User: How does an antibody grip a surface that mixes acidic side chains with lysines and hydrophobic patches? My target is a CesT family type III secretion chaperone.

Target: MNAQFEYLVKQVLLAIGLELEPTPEGLYIMEVDGKLDIYLSCHEEKWVLLYCELGEVNDESKILAATNLFGKEWPAHIIGQYEEKIIFWSQHCLDSLTPVELKSWLERFIQDAEGQLSELLAFDIGE

Starting antibody Fv: VH: QVQLQESGAELMKPGASVKLSCKTSGYNFTSSKIEWLKQRPGHGLEWVGEIFPGTGITKYNEKFKGRATFTADTSSNMAYMQLSSLTTEDSAIYYCARGSISRLRGLKYWGQGTSVTVSS VL: DIVMTQSPSSLSVSAGEKVTLSCKSSQSLSDDLPPLSYLAWYQQKPGQAPKLLIYGASVRASGVPDRFTGSGSGTDFTLTISSVQAEDLAVYYCQNRKYYPYTFGAGTKLELK

Predicted starting complex, target first:
């Protein structure tokens, strides 16, 4: 696992008072309110990734566009599809990311993910 | 604290229908799946299917499709499984369990199980 | 349907021994998002519902003792108990969590000599 990434995550976990070990694959898994699993990982020694599943695509599922387009907050939070999964995700360069920024980004990502989940549930009920 | 409380034992005749209940508490019923499982002595565990109470969307193991029906009542936080055209092969313990949005997590929260006995 | 094959079907051990239980799937349970295998392990004692031990092939569920270790990927999975204790006597099931229906193995019964 990348040493800078591990340092950043350790600093954030200390700041929020959470004890968490990564998987052998280097993935951090954070459970939020028993609803969502937030994944945090490092890709190609360059990128910090935040992502979670919001549900599965079926005959009546819809894919939503990014919530953070053009002049909104950085990094952008994007809704996409991977196979049958609806994925909410975001990325940031490792080299320019500080522990304070990662903590703020993580908190906003969780808030936005919960908002997107609520929107998907409301839409599926036929609001 | 998350709890799933299942209905009591059922004694049934072949050809009848049974409706099992699963009362949930301690979490948001509409935002998590309910999975149903069957366990016969000597046959291990079988996944019967799932319902997402927030949308009413169901998925069934093809082995039970057409005979099993899942419903949910969001006003009482109750999930139900109805199984029709019962045979002695349906004699088993049936569990409800709380699933996560992600299938990766498996099933952490289980009901205590409901015994169904089908005999002539 | 994914066929889950567990071995051995039963195992008799002395307290304190290390045990290894095998689970094989008929298709790969690996995925890229997250980069884990969709495999769960459960422990079931008589008269009780199953208890989740491991998810993602290798991630211990909260409250599960450190002596339980899940490993493997793709189609070959292992549950290891580093030092068996009396309370570990149970049937252990693996479950496919990647493809509907979420099939289980037939179980491995662990007994104490």
């Amino acid at each position: 696992m990348n040493a800078q990434f591990e340092y950043l995550v350790k600093q954030v976990l200390l700041a929020i008072g959470l004890e968490l070990e990564p998987t052998p694959e280097g993935l951090y898994i954070m459970e939020v309110d028993g609803k969502l699993d937030i994944y945090l990982s490092c890709h190609e020694e360059k990128w910090v990734l935040l992502y979670c599943e919001l549900g599965e695509v079926n005959d009546e599922s819809k894919i939503l566009a990014a919530t953070n387009l053009f002049g909104k907050e950085w990094p952008a939070h994007i809704i996409g599809q991977y196979e049958e999964k609806i994925i909410f995700w975001s990325q940031h360069c490792l080299d320019s990311l500080t522990p304070v920024e990662l903590k703020s980004w993580l908190e906003r990502f969780i808030q936005d993910a919960e908002g997107q989940l609520s929107e998907l549930l409301a839409f599926d009920i036929g609001e | 604290q998350v709890q799933l409380q299942e209905s009591g034992a059922e004694l049934m005749k072949p050809g009848a229908s049974v409706k099992l209940s699963c009362k949930t508490s301690g979490y948001n019923f509409t935002s998590s799946k309910i999975e149903w499982l069957k366990q016969r002595p000597g046959h291990g565990l079988e996944w019967v299917g799932e319902i997402f109470p927030g949308t009413g969307i169901t998925k069934y193991n093809e082995k039970f499709k057409g005979r099993a029906t899942f419903t949910a009542d969001t006003s009482s936080n109750m999930a139900y499984m109805q199984l029709s055209s019962l045979t002695t092969e349906d004699s088993a313990i049936y569990y409800c369990a709380r699933g996560s949005i992600s299938r990766l997590r498996g099933l952490k929260y289980w009901g205590q199980g409901t015994s169904v006995t089908v005999s002539s | 349907d994914i066929v889950m094959t567990q071995s051995p079907s039963s195992l008799s051990v002395s307290a304190g021994e290390k045990v290894t239980l095998s689970c094989k799937s008929s298709q790969s349970l690996s995925d890229d998002l997250p980069p884990l295998s969709y495999l769960a392990w459960y422990q079931q004692k008589p008269g009780q519902a199953p208890k989740l031990l491991i998810y993602g092939a290798s991630v211990r569920a909260s409250g599960v003792p450190d002596r339980f270790t899940g490993s493997g990927s793709g189609t070959d999975f292992t549950l290891t108990i580093s030092s068996v204790q009396a309370e570990d006597l149970a049937v252990y099931y693996c479950q496919n969590r990647k493809y509907y229906p979420y099939t289980f193995g037939a179980g491995t019964k662990l007994e104490l000599k």

Advisor: The structures here are modeled, so read every effect on binding as a prediction rather than a measurement. Numbering is sequential along each chain. Antibody residues are marked heavy or light; the rest are the target's. The parent sequence is the best design so far.

User: Rank heavy Ile101 to Gln plus light Pro34 to Ala against the parent sequence: which binds more strongly?

Advisor: The parent sequence, by a large predicted margin. In CDR-H3, heavy Ile101 rests against target Leu54 and Leu117. Glutamine instead lies against Lys35 and hydrogen-bonds to the Leu54 backbone. Light Ala34, in CDR-L1, keeps proline's contact with Tyr39, so lost hydrophobic packing in CDR-H3 is the likelier cause.

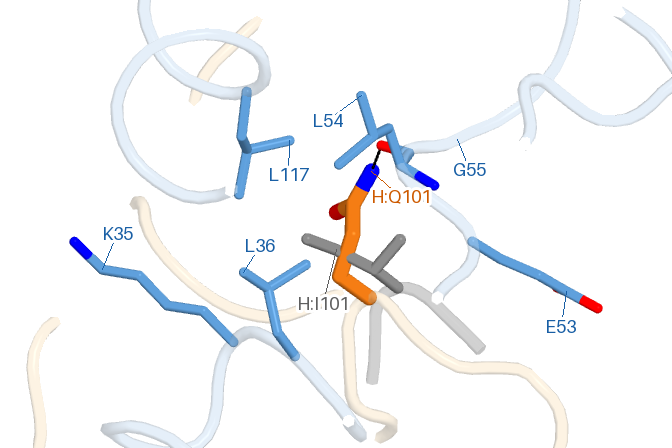
Heavy Ile101 to Gln, old side chain gray and new orange, with target Lys35, Leu54 and Leu117 in blue. The close-ups each come from a single predicted structure, whose polar contacts are dashed; a bond that most other predictions lack is treated as absent in the text.

User: Would I regret ordering heavy Gly54 to Lys with heavy Arg105 to His?

Advisor: Probably; predicted binding gets worse. Heavy Arg105, in CDR-H3, forms salt bridges with target Glu31 and Asp37. Histidine, mostly uncharged, still touches both but replaces the bridges with a hydrogen bond to Glu31. The CDR-H2 lysine only grazes Ser118 and Ala122, apparently offering little compensation.

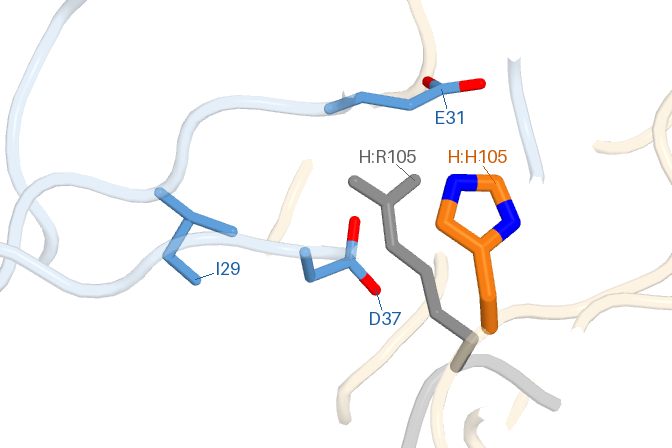
Heavy Arg105 to His, with target Glu31 and Asp37.

User: Judge the mutant with heavy Arg105 to Tyr and light Tyr100 to Arg: does binding drop?

Advisor: Yes, it drops in the model. Tyrosine hydrogen-bonds to target Glu31 but has no charge for the acidic pair. Light Arg100, in CDR-L3, gains a salt bridge with Glu56, which seemingly cannot make up the difference.

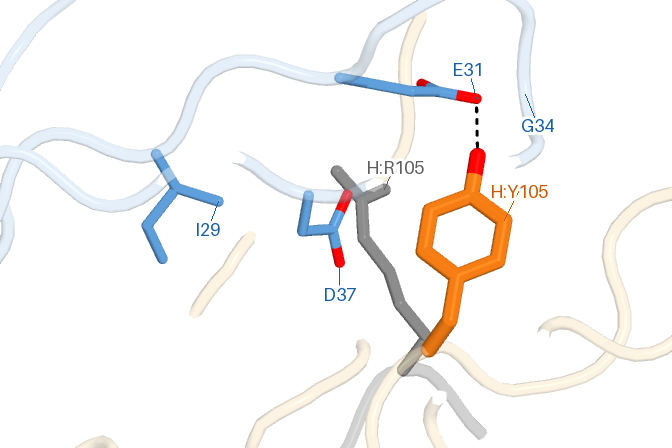
Heavy Arg105 to Tyr, beside target Glu31 and Asp37.

User: Does heavy Ser100 to Asp with heavy Arg105 to Ser strengthen binding?

Advisor: No, predicted binding gets weaker. Heavy Ser105 trades the salt bridges for a hydrogen bond to target Asp37, while heavy Asp100 touches Lys35 but brings negative charge close to Asp37. Each mutant replacing heavy Arg105 fares worse, suggesting its charge matters, though each carries a second change.

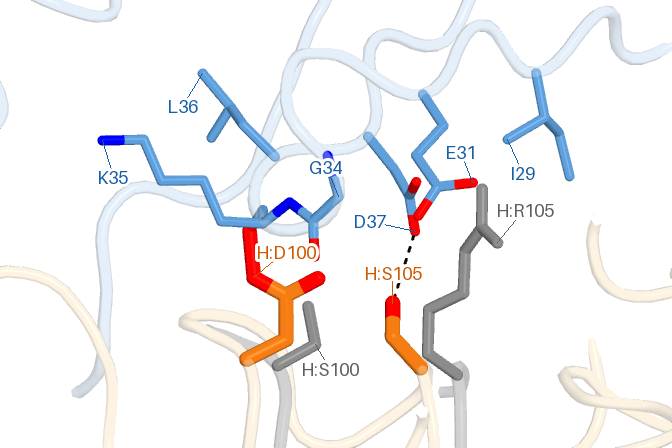
Heavy Arg105 to Ser and Ser100 to Asp, with target Glu31, Lys35 and Asp37.

User: Which binds more strongly, the parent sequence or heavy Arg98 to Leu plus light Asp32 to Phe?

Advisor: Neither; they look equivalent in the model. At the base of CDR-H3, leucine loses arginine's hydrogen bond to the target Gly34 backbone, but heavy Tyr27 picks one up. In CDR-L1, phenylalanine leans on Tyr82 while light Asp31 takes over the hydrogen bond to it. Neighbors may be covering both losses.

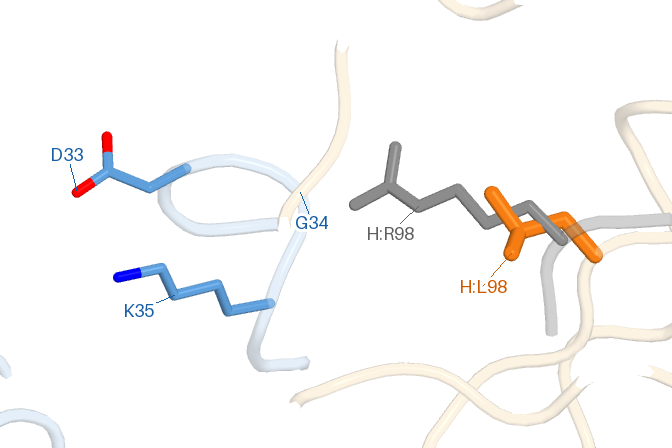
Heavy Arg98 to Leu, near target Asp33, Gly34 and Lys35.

User: Is heavy Gly54 to Val with heavy Arg103 to Asn something I'd regret ordering?

Advisor: Not really; predicted binding is unchanged. Asparagine gives up the CDR-H3 salt bridges to target Glu56 and Glu84, while valine adds hydrophobic contact with Leu121. Either those bridges are worth little or the new contacts offset them.

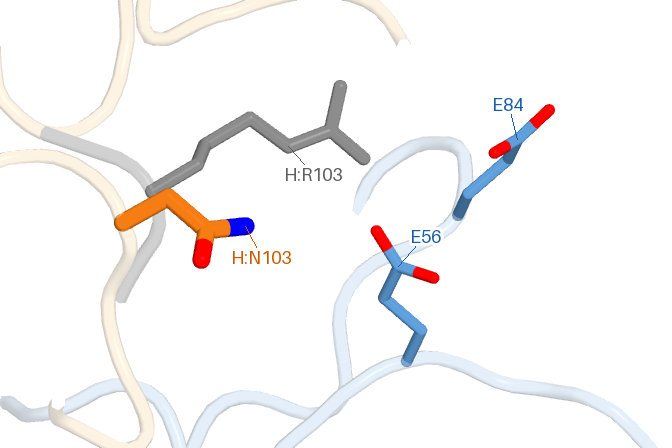
Heavy Arg103 to Asn, with target Glu56 and Glu84.

User: Judge heavy Ile57 to Ser with light Leu36 to Ser: does binding drop?

Advisor: Yes, it is predicted to drop. Light Leu36, in CDR-L1, sits against target Thr23 and Leu27, whereas the small, polar serine only brushes that area. Heavy Ile57, in CDR-H2, has little contact to lose, so the missing leucine is the more plausible cause.

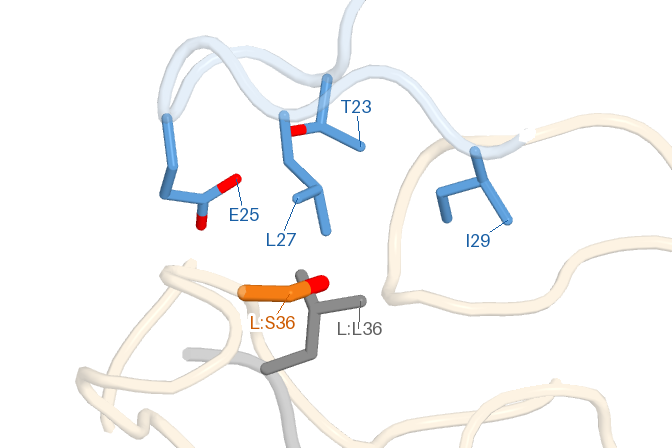
Light Leu36 to Ser, with target Thr23, Glu25 and Leu27.

User: Does heavy Asn28 to Asp with heavy Thr30 to Arg strengthen binding?

Advisor: Yes, it strengthens predicted binding. Both CDR-H1 positions start with little or no target contact. Aspartate now forms a salt bridge with Lys35, and arginine's long side chain reaches Ile125. Either could supply the gain, and both join the parent sequence.

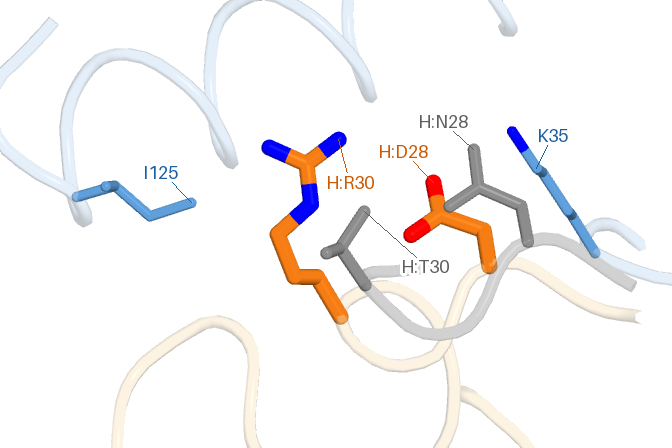
Heavy Thr30 to Arg and Asn28 to Asp, with target Lys35 and Ile125.

User: Rank heavy Arg103 to Pro plus light Leu36 to Ile against this parent sequence.

Advisor: They look equivalent in the prediction. Proline drops the bridges to target Glu56 and Glu84, another hint that these are dispensable. Isoleucine, as hydrophobic as leucine, preserves the contact with Thr23 and Leu27. Neither change is kept.

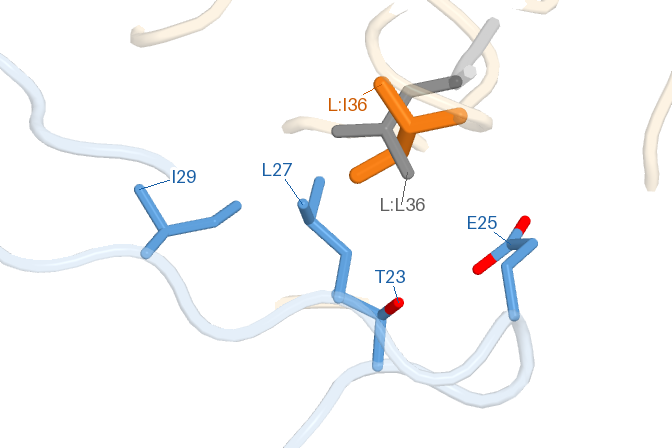
Light Leu36 to Ile, with target Thr23 and Leu27.

User: Would I regret ordering heavy Ser100 to Arg with heavy Arg103 to Pro?

Advisor: Not really; computed binding stays level. Heavy Ser100 has no lasting target contact, whereas arginine bridges to Glu31 and Asp37. Proline again removes the bridges to Glu56 and Glu84. The effects may cancel, or both may be small. The parent sequence stands.

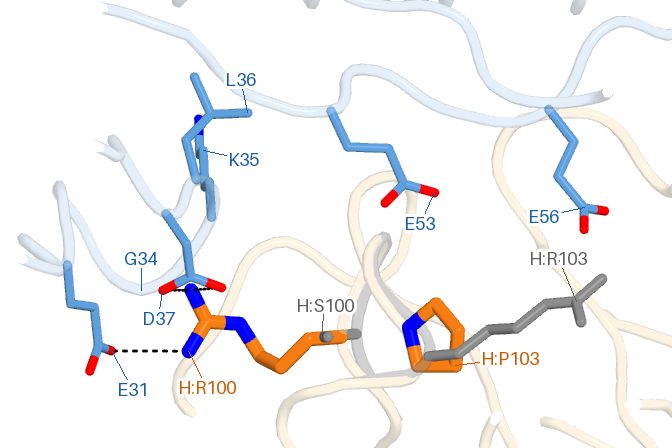
Heavy Ser100 to Arg and Arg103 to Pro, with target Glu31, Asp37, Glu53 and Glu56.

User: Judge heavy Ser100 to Arg with light Leu36 to Ile: does binding drop?

Advisor: No, predicted binding climbs, and both changes carry forward. Heavy Arg100 bridges to target Glu31 and Asp37, and this time also hydrogen-bonds to the backbone of target Gly34 and Leu36. Light Ile36 maintains leucine's contacts. Heavy Arg103 remains but loses its salt bridges, so the richer bonding of heavy Arg100 may be what separates this mutant from the previous one.

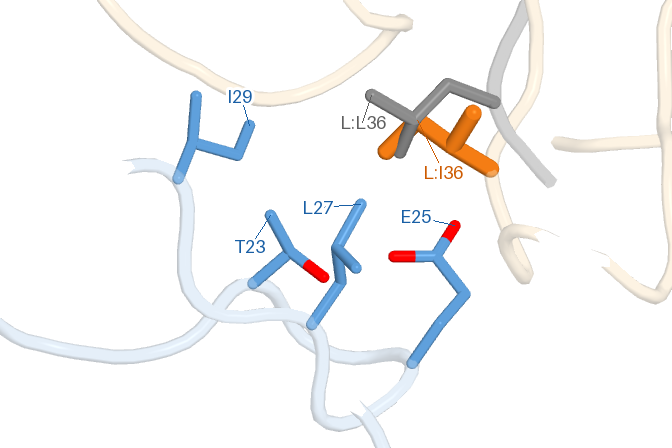
Light Leu36 to Ile, among target Thr23, Glu25, Leu27 and Ile29.

User: Does heavy Ile57 to Thr with heavy Arg100 to Ser strengthen binding?

Advisor: No, modeled binding weakens. Serine loses all of arginine's target contacts. Threonine swaps packing against Glu56 for a hydrogen bond to Asn58, and heavy Arg103 regains its bridges. This supports a role for heavy Arg100, although the threonine could share the blame.

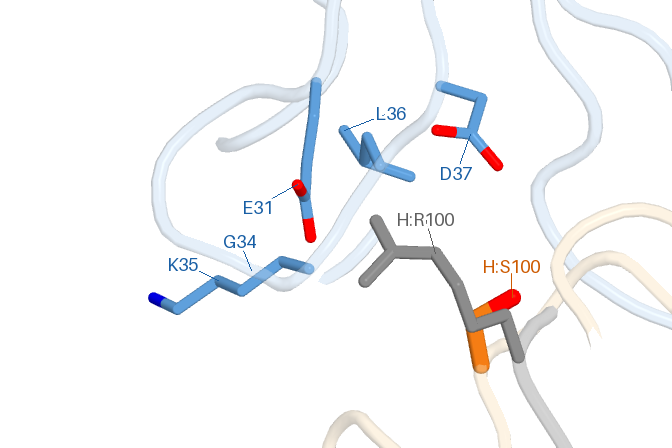
Heavy Arg100 to Ser, with target Glu31, Gly34, Leu36 and Asp37.

User: Which binds more strongly, the parent sequence or light Leu33 to Val plus light Tyr55 to His?

Advisor: The mutant appears stronger in the model and becomes the parent sequence. In CDR-L1, valine keeps leucine's contact with target His43 but loses Leu49. In the framework, histidine gives up tyrosine's faint touch on Ile29. Heavy Arg105 gains a bridge to Glu31 as heavy Arg100 loses one to Asp37. These contacts do not explain the gain.

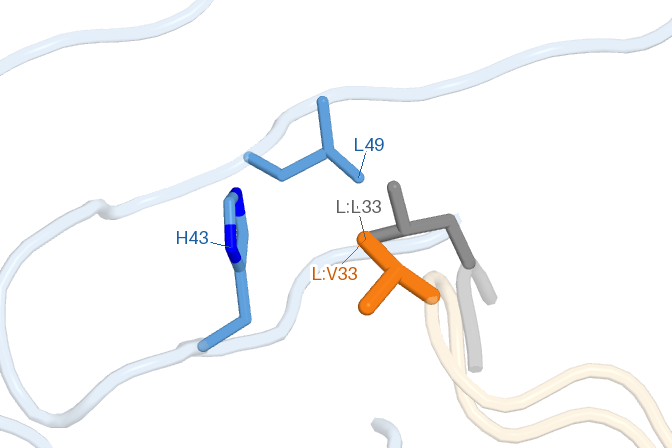
Light Leu33 to Val, with target His43 and Leu49.

User: Is heavy Ser102 to Met with light Pro34 to Arg something I'd regret ordering?

Advisor: Probably; predicted binding gets far worse. In the parent sequence, heavy Ser102 of CDR-H3 touches target Asp37 and hydrogen-bonds to Tyr39, while light Pro34 nestles against Leu49 and Tyr51. Longer side chains may not fit, but the mutant cannot be placed reliably on the target, so its contacts are unknown.

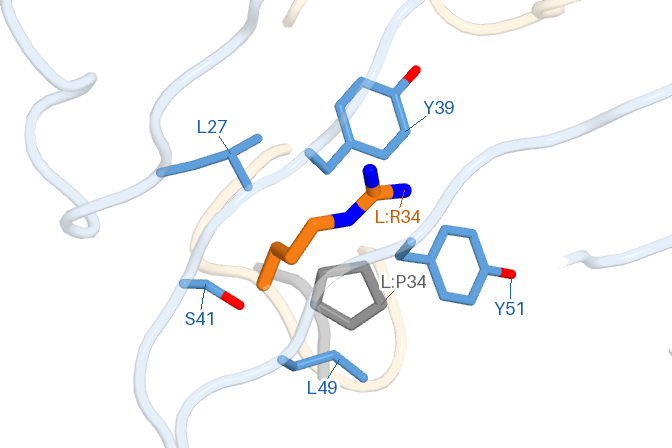
Light Pro34 to Arg, overlaid on the parent sequence's pose, with target Tyr39, Leu49 and Tyr51.

User: Judge heavy Ser31 to Lys with light Tyr99 to Pro: does binding drop?

Advisor: Yes, computed binding drops. Heavy Ser31, in CDR-H1, lies against target Lys35. Lysine reaches Leu117, Ser118 and Leu121 but puts positive charge beside Lys35, which loses its bridge to heavy Asp28. Repulsion is a plausible cause. The proline removes only a glancing contact with Glu83, though it might also reshape CDR-L3.

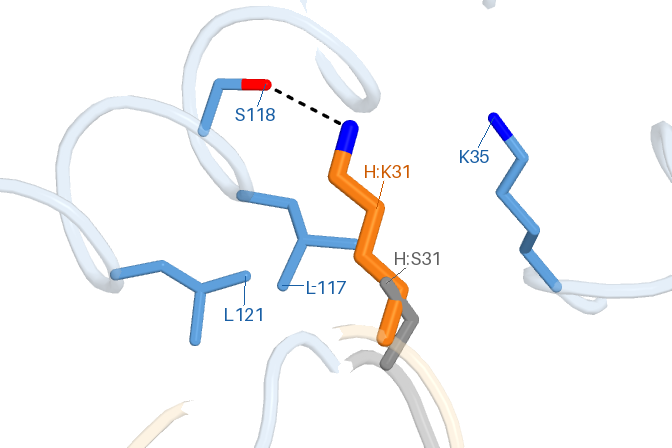
Heavy Ser31 to Lys, with target Lys35, Leu117, Ser118 and Leu121.

User: Does heavy Gly54 to Asn with light Tyr38 to Phe strengthen binding?

Advisor: No, binding is predicted to weaken. Asparagine gains contact with target Leu121 and Phe123, while heavy Ile57 comes away from Glu56. Light residue 38, in CDR-L1, hardly reaches Glu53 with or without its hydroxyl. The contacts leave the cause unclear.

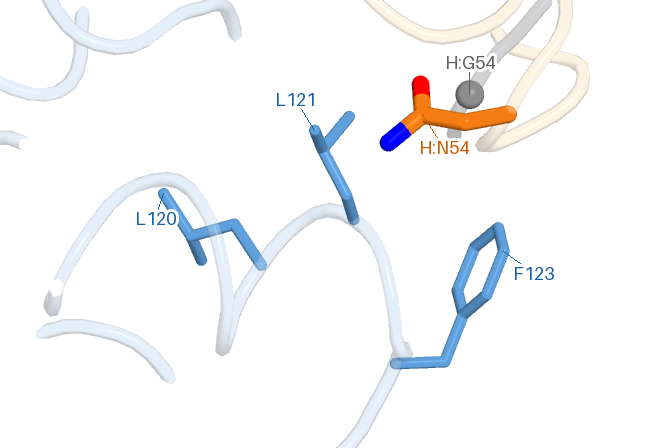
Heavy Gly54 to Asn, with target Leu120, Leu121 and Phe123.

User: Which design is best overall?

Advisor: The one carrying heavy Asn28 to Asp, Thr30 to Arg and Ser100 to Arg, plus light Leu33 to Val, Leu36 to Ile and Tyr55 to His. Its predicted binding is far better than the starting design's, and its interface is modeled with confidence.

Final sequence: VH: QVQLQESGAELMKPGASVKLSCKTSGYDFRSSKIEWLKQRPGHGLEWVGEIFPGTGITKYNEKFKGRATFTADTSSNMAYMQLSSLTTEDSAIYYCARGRISRLRGLKYWGQGTSVTVSS VL: DIVMTQSPSSLSVSAGEKVTLSCKSSQSLSDDVPPISYLAWYQQKPGQAPKLLIHGASVRASGVPDRFTGSGSGTDFTLTISSVQAEDLAVYYCQNRKYYPYTFGAGTKLELK

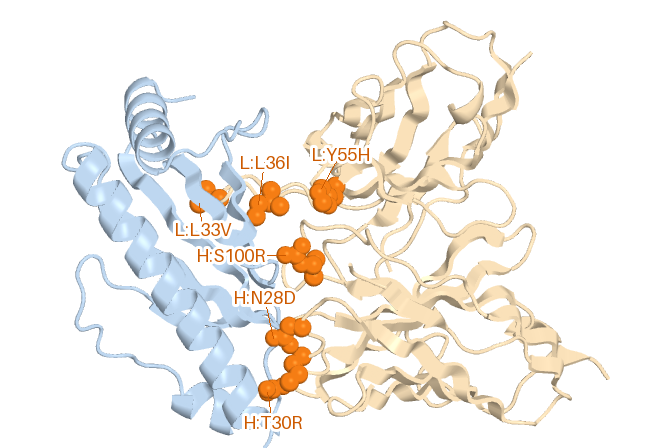
The final complex, target pale blue and antibody pale orange, with side chains that differ from the start as orange spheres.

User: What does this target want from a binder?

Advisor: The predictions favor matching charge locally: arginines at heavy 100 and 105 for the patch around target Glu31 and Asp37, and aspartate at heavy 28 for Lys35. They also favor packing, with heavy Ile101 against Leu54 and Leu117, heavy Arg30 along Leu121 and Ile125, and leucine or isoleucine at light 36. Compact heavy Ser102 and light Pro34 look worth keeping, whereas heavy Arg98 and Arg103 appear replaceable.

They disfavor an acid beside Asp37, a lysine beside Lys35, neutral replacements for heavy Arg105, and polar side chains at heavy 101 or light 36. Because the changes come in pairs, each preference for a single position remains an inference.